The target is a SEFIR domain-containing protein from bacteria of the order Bacillales. Its binding site is a patch of helices, strands and loops that mixes hydrophobic and charged side chains.

Target sequence: MSQRNPKVFVSYSWDNIEHQQWVVDLTNGLRRKGIDATMDLFQTQQKTVNLNRMMIENIKQSDYVVVVLTEEYAKKADNFQGGVGFETLLTIPDIKNNLSKLIFIMRHNGDYTKVFPFHVRDIYAIDFSNDNQFESKLEELIYKIYDVPLYEVDPIGIMPDLKPWDK

Starting design, a three-helix minibinder of 63 residues: MGLPERVKEKVNRILSPEEQKIFYDEYNKFYEKVKDKSPDSDEFKVELTLAIFRVLYLLQQLQ

A model of the two together, with the target as the first chain:
Amino acid sequence: MSQRNPKVFVSYSWDNIEHQQWVVDLTNGLRRKGIDATMDLFQTQQKTVNLNRMMIENIKQSDYVVVVLTEEYAKKADNFQGGVGFETLLTIPDIKNNLSKLIFIMRHNGDYTKVFPFHVRDIYAIDFSNDNQFESKLEELIYKIYDVPLYEVDPIGIMPDLKPWDK
Amino acid sequence: MGLPERVKEKVNRILSPEEQKIFYDEYNKFYEKVKDKSPDSDEFKVELTLAIFRVLYLLQQLQ
């Protein structure tokens, strides 16, 4: 059992002031639950930011990277000199050994079907889009960071002595 | 925009056959969605990022 606080980097894009404050609230929510959660306020506020490089650099130095998926995040993910984005995937060092560090969460604004045309079923991401559910979704994320299942599963019991139903 | 041979060779070296199937399936889906779109368009950028993250997610599930 780890005796250290889990180290988490929150990877997000600067979409607007409300989203920025929301990410601060998420990060502080994690910190109040014993997680060493950080975010790079200065770099993400720049007009040009390489979100994928930032994610790659932090994946080695953190226990997890929480990727906050928004439409602006997807537009700003800078893998692409000249539109050849899949080559960037291949530059991730030790990609197979670091895949378990990625946690996807998502946040939409407004009309989810028109503003966020992602196929959510193709990527499991904890959905933080409903602010009324923020605390329950934060708890789900905390359980994932601490590697604790949401539900306890009993051990396999002893096989019963089953007999046909007859009178 | 087809994949350069250099990229294909690297994929085939790094990924297992099962992982290669995931990569090429997701690349082909992405390509079909954006083949008529400008690489500078928001639509192209969003679809490309999602395709990359979808590959990462699916590879994660194989582990």

All structures and binding effects here are computed, with no experimental measurement behind them. Each variant is made from the best design so far, called the parent, and mutations are always in the binder.

## Position 56

Does L56I weaken binding? L56, on helix 3, packs against target L89, I95, L99 and L102. Yes, predicted binding weakens, and the parent stays. The variant has no reliable pose, so it is only a guess that isoleucine, which branches closer to the backbone, fits this hydrophobic patch less well.

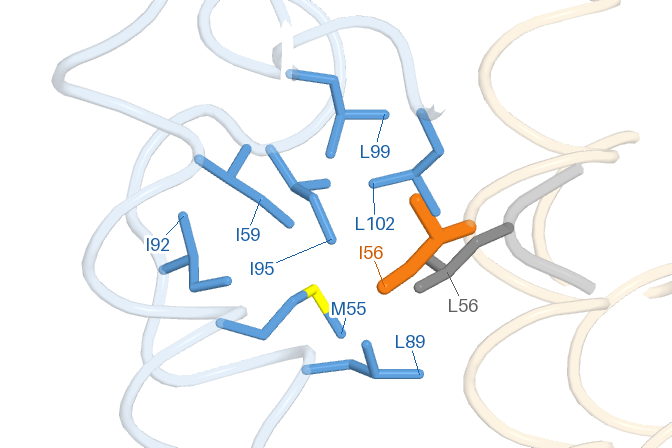
L56I near target L89, I95, L99 and L102, with the old side chain gray, the new one orange and target residues blue. In every panel, a dashed line is a polar contact in that particular model; the description keeps to bonds found in a majority of the models.

## Position 11

Imagine a variant that differs only by V11T, on helix 1, where the valine touches target L90. How would its affinity compare? Predicted affinity is far lower, and the mutation is dropped. No trustworthy pose emerges, though a hydroxyl may be unwelcome in place of a methyl group here.

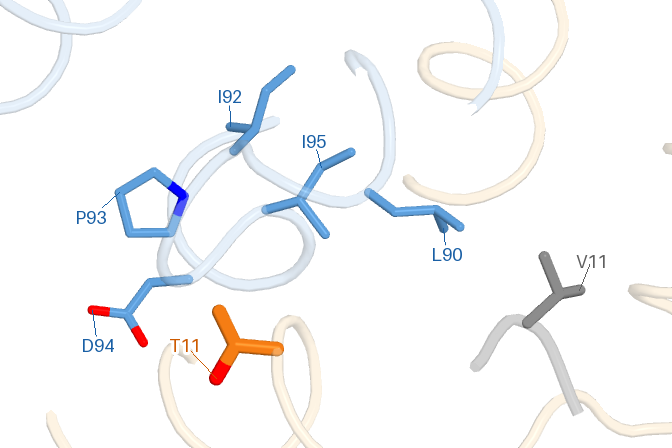
V11T laid onto the parent's pose, near target L90, I92 and I95.

## Positions 48 and 53

Do L48R and F53Y improve recognition of the target? On helix 3, L48 touches target G85 and F86, while F53 sits among target M55, V67, L69, Y73 and F104. Yes, predicted recognition improves greatly, and this variant becomes the parent.

The pose shifts. R48 forms a salt bridge with target D78, and Y53 keeps most of the hydrophobic packing while hydrogen bonding to target N52. Both plausibly help by finding a polar partner, but their shares cannot be separated.

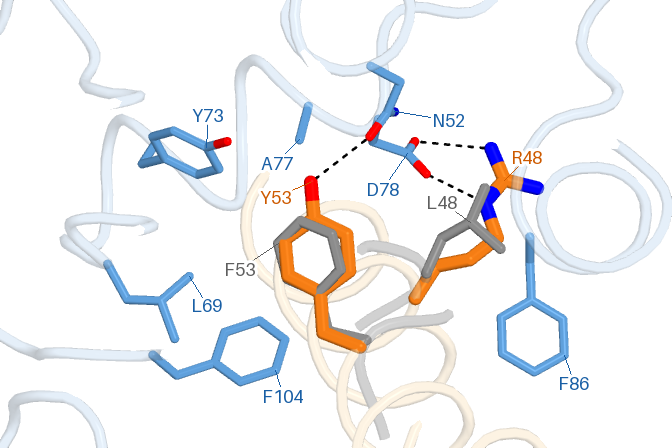
L48R and F53Y with target N52, Y73, D78, F86 and F104.

## Position 56 again

What does L56N do to the bound state? L56 now rests on target L89, L90, L99 and L102. The bound state is predicted to be strongly destabilised, so leucine stays. Of those partners, N56 reaches only L99, and a short polar amide is probably a poor match for a patch of leucines.

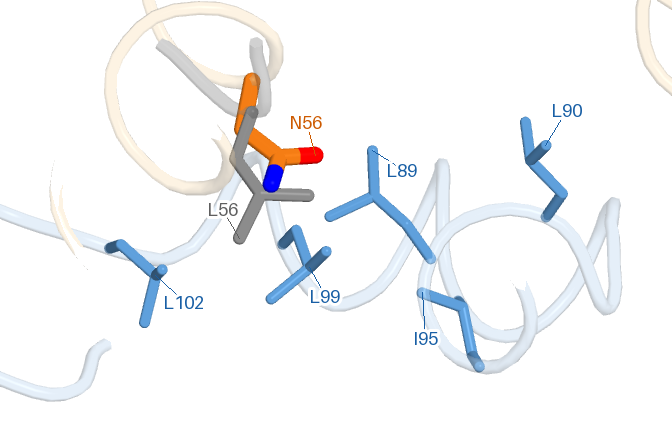
L56N with target L89, L90, L99 and L102.

## Positions 50 and 55

Do L50E and V55I weaken or strengthen binding? Binder L50 touches target F116, and binder V55 touches target L90. Together they weaken predicted binding, and neither is kept.

E50 lies against target P117 and F118, while I55 adds a contact with target F86. Binder R48 and T49 each lose a contact with target D78. A charge on a hydrophobic surface may be the cost, but neither mutation is tested alone.

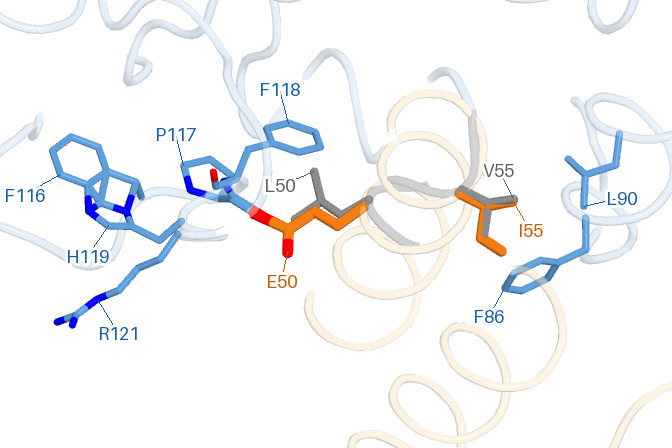
L50E and V55I with target F86, L90, F116, P117 and F118.

## Positions 11 and 45

Does pairing V11I with K45V raise binding? V11 now only grazes target E87 and T91, and K45 lies against target K75 and D78. It doesn't; predicted binding falls, and the parent stands.

I11 packs against T91 and V45 keeps the lysine's partners, but binder T49 loses its hydrogen bond to the D78 backbone. That loss, or the removal of a positive charge beside D78, could contribute.

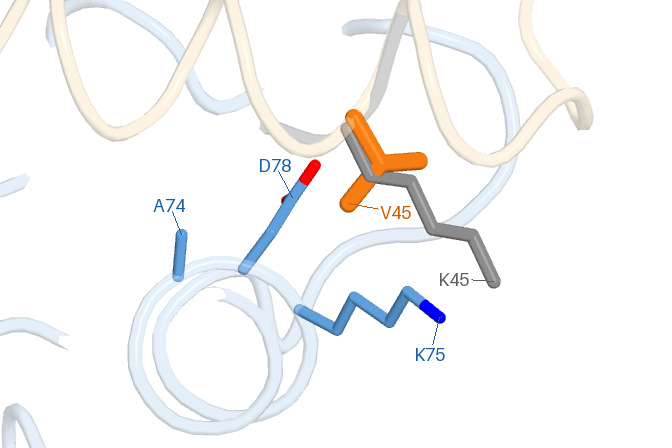
K45V with target A74, K75 and D78.

## Position 11 in the current parent

Does V11T weaken binding in this parent, where the valine merely brushes target E87 and T91? Yes, the predicted loss is again large, and valine stays. The pose is again uncertain. Such light contact does not explain the result, so V11 may matter for the binder's own packing.

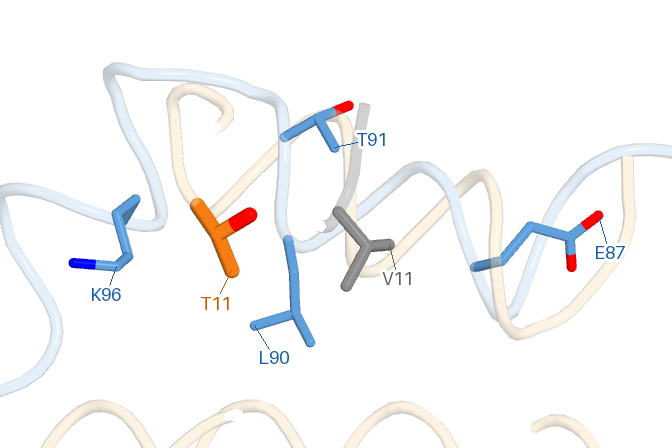
V11T laid onto the parent's pose, near target E87, L90 and T91.

## Positions 49 and 60

How would affinity compare with T49H and Q60N? T49 hydrogen bonds to the backbone of target A74 and D78, and Q60 to that of target L99 and L102. Predicted affinity is much lower, and both are set aside.

In a shifted pose, H49 bonds to the backbone of target V115 instead, and N60 merely touches L99. The ring may be too bulky or the amide too short to make the original bonds.

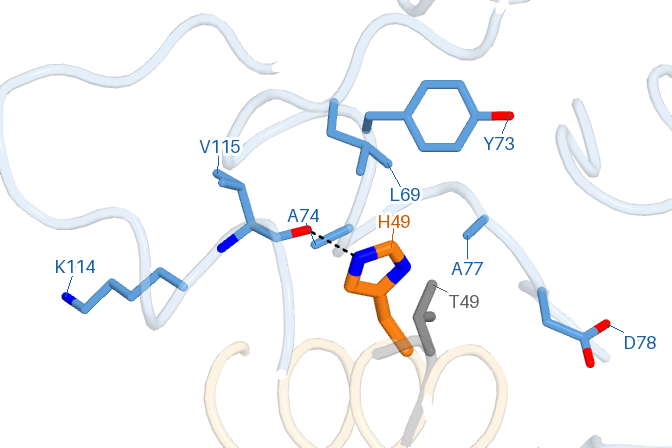
T49H with target Y73, A74, D78 and V115.

## Position 27

Does Y27K improve recognition? Y27, on helix 2, packs against target F86. Yes, recognition is predicted to improve, making this the new parent. K27 still touches F86 and adds a salt bridge with target E87. Lysine probably suits the spot because its hydrocarbon stem can lie on the ring while its charged tip reaches the acid.

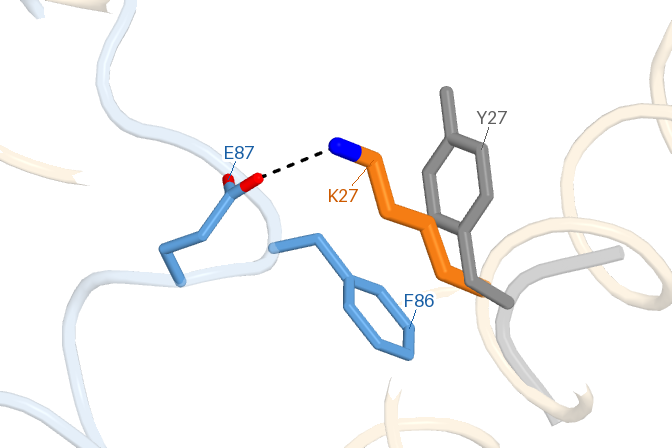
Y27K with target F86 and E87.

## Position 48

How does R48F affect the bound state? R48 lies against target D78 and F80, with a salt bridge to D78. The modelled bound state is greatly destabilised, so arginine stays.

F48 packs against target F80, G85 and F86, but the salt bridge is gone, as is the bond from binder T49 to the D78 backbone. Hydrophobic contact apparently cannot replace this polar anchoring.

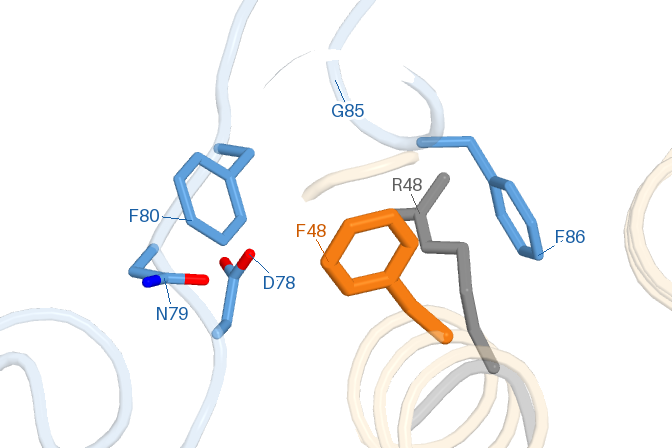
R48F with target D78, F80, G85 and F86.

## Position 23

Does F23M weaken or strengthen binding? F23, on helix 2, touches target F86, E87 and L90. It strengthens predicted binding, and the variant becomes the parent.

M23 has the same partners, but binder Y24 now hydrogen bonds to E87 and binder L15 reaches target T91. The slimmer, more flexible side chain may let its neighbours settle against the target.

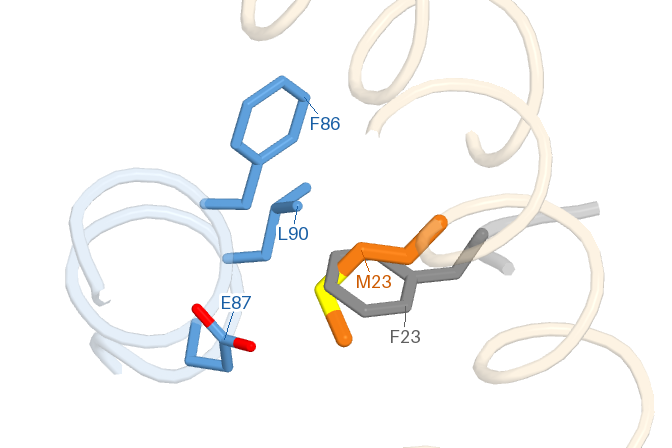
F23M with target F86, E87 and L90.

## Position 45

Does K45R raise binding? K45, on helix 3, touches target D78. It doesn't; predicted binding is about flat, and the parent is retained. R45 gains a salt bridge with D78 while binder R48 loses its packing there, so the arginines may be competing for the same partner.

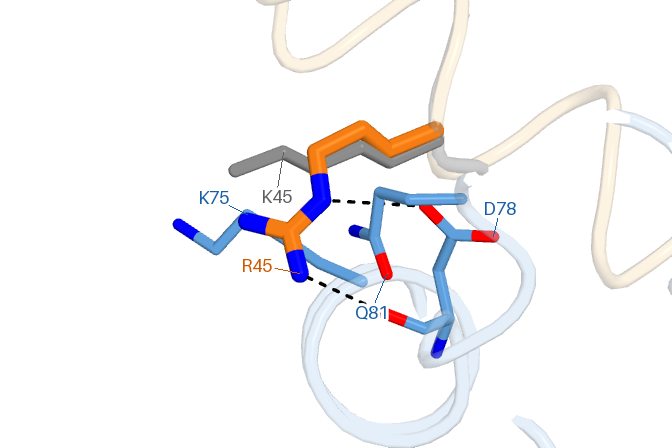
K45R with target K75, D78 and Q81.

## Positions 27 and 53

Do K27F and Y53F weaken binding? K27 touches target F86, pairs with target E87 and bonds to the backbone of target G83. Y53 hydrogen bonds to target N52 from within its hydrophobic pocket. Yes, predicted binding weakens sharply, and neither is carried forward.

F27 packs against target E87 and L90, and F53 stays in the pocket, but the polar links from both positions vanish. Their loss is a likely cause, though how much each matters is unresolved.

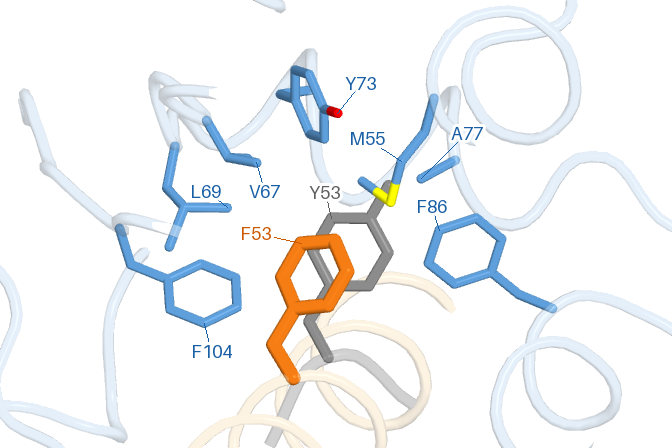
Y53F with target M55, L69, Y73 and F104.

## Positions 23 and 24

Imagine the parent with M23F and Y24L. M23 touches target F86, E87 and L90, and Y24 hydrogen bonds to E87. How would affinity compare? It is predicted to be lower, so the parent stays.

F23 keeps the same partners, while L24 makes no consistent contact with the target. Phenylalanine has already fared worse than methionine at 23, so the drop need not come from losing the tyrosine's bond.

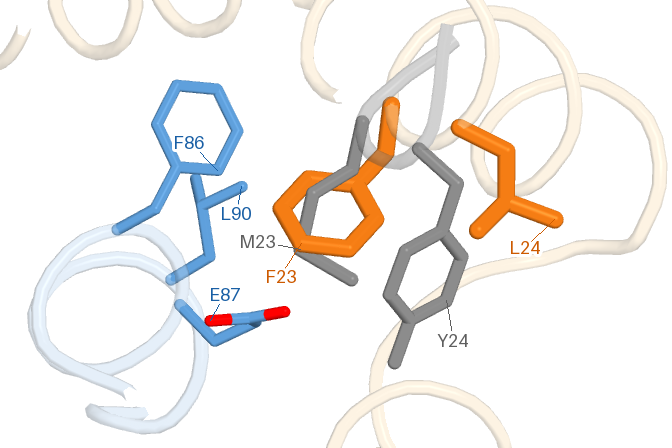
M23F and Y24L with target F86, E87 and L90.

## Position 57

Does Y57W improve recognition? Y57, late in helix 3, rests on target Y124. No, predicted recognition is essentially unchanged, and tyrosine stays. W57 also reaches target F104 and I123, which suggests that there is room for a larger ring but little reward for it.

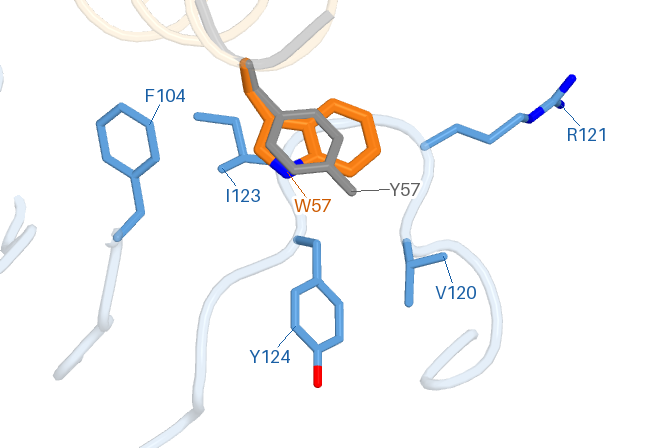
Y57W with target F104, I123 and Y124.

## Position 48 again

What is the impact of R48Q on the bound state? Besides its salt bridge with target D78, R48 now bonds to the backbone of target F80. The bound state is predicted to be much less stable, and the mutation is discarded.

The pose shifts, Q48 finds no lasting partner, and binder K45 and T49 lose contacts with D78. Together with R48F, this suggests that the position needs arginine's charge and reach, and that polarity alone is not enough.

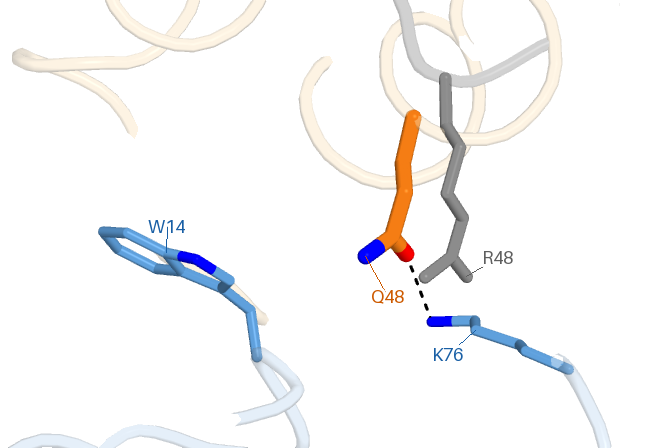
R48Q with the parent laid onto the new pose, near target W14 and K76.

## Position 51

Does A51L weaken or strengthen binding? A51, in the middle of helix 3, sits against target F86. It greatly weakens predicted binding, so alanine stays. With no dependable pose the reason is uncertain, but leucine may be too large for the space beside that ring.

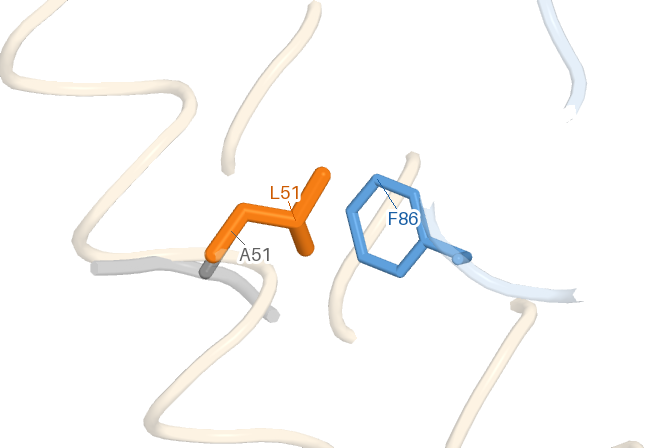
A51L laid onto the parent's pose, beside target F86.

## What the predictions favor

The best design carries F23M, Y27K, L48R and F53Y. It is predicted to bind far better than the start, with a confidently modelled interface.

Final sequence: MGLPERVKEKVNRILSPEEQKIMYDEKNKFYEKVKDKSPDSDEFKVERTLAIYRVLYLLQQLQ

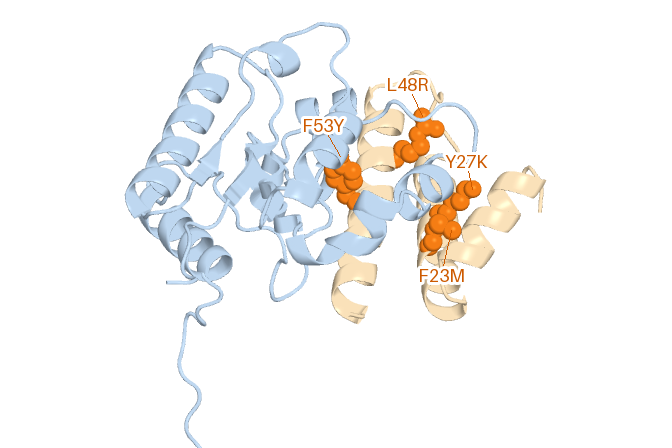
The final complex, with the target pale blue, the binder pale orange and the side chains that differ from the start as orange spheres.

Helix 3 carries most of the interface. The predictions favor arginine at binder position 48, facing target D78, a small side chain at 51 against target F86, and leucine at 56 among the target's leucines. Paired mutations give less direct support to tyrosine at 53, bonded to target N52, to a hydrophobic residue at 50, and to T49 and Q60, which bond to the target's backbone.

On helix 2, they favor methionine at 23 and lysine at 27, both lying against target F86 and E87. On helix 1, valine fares best at 11 despite its light contact. Lysine and arginine look interchangeable at 45, as do tyrosine and tryptophan at 57.

The changes to avoid are a neutral side chain at 48, threonine at 11, isoleucine or asparagine at 56, and added bulk at 51. Overall, the predictions favor snug hydrophobic packing combined with positive charges that reach target D78 and E87.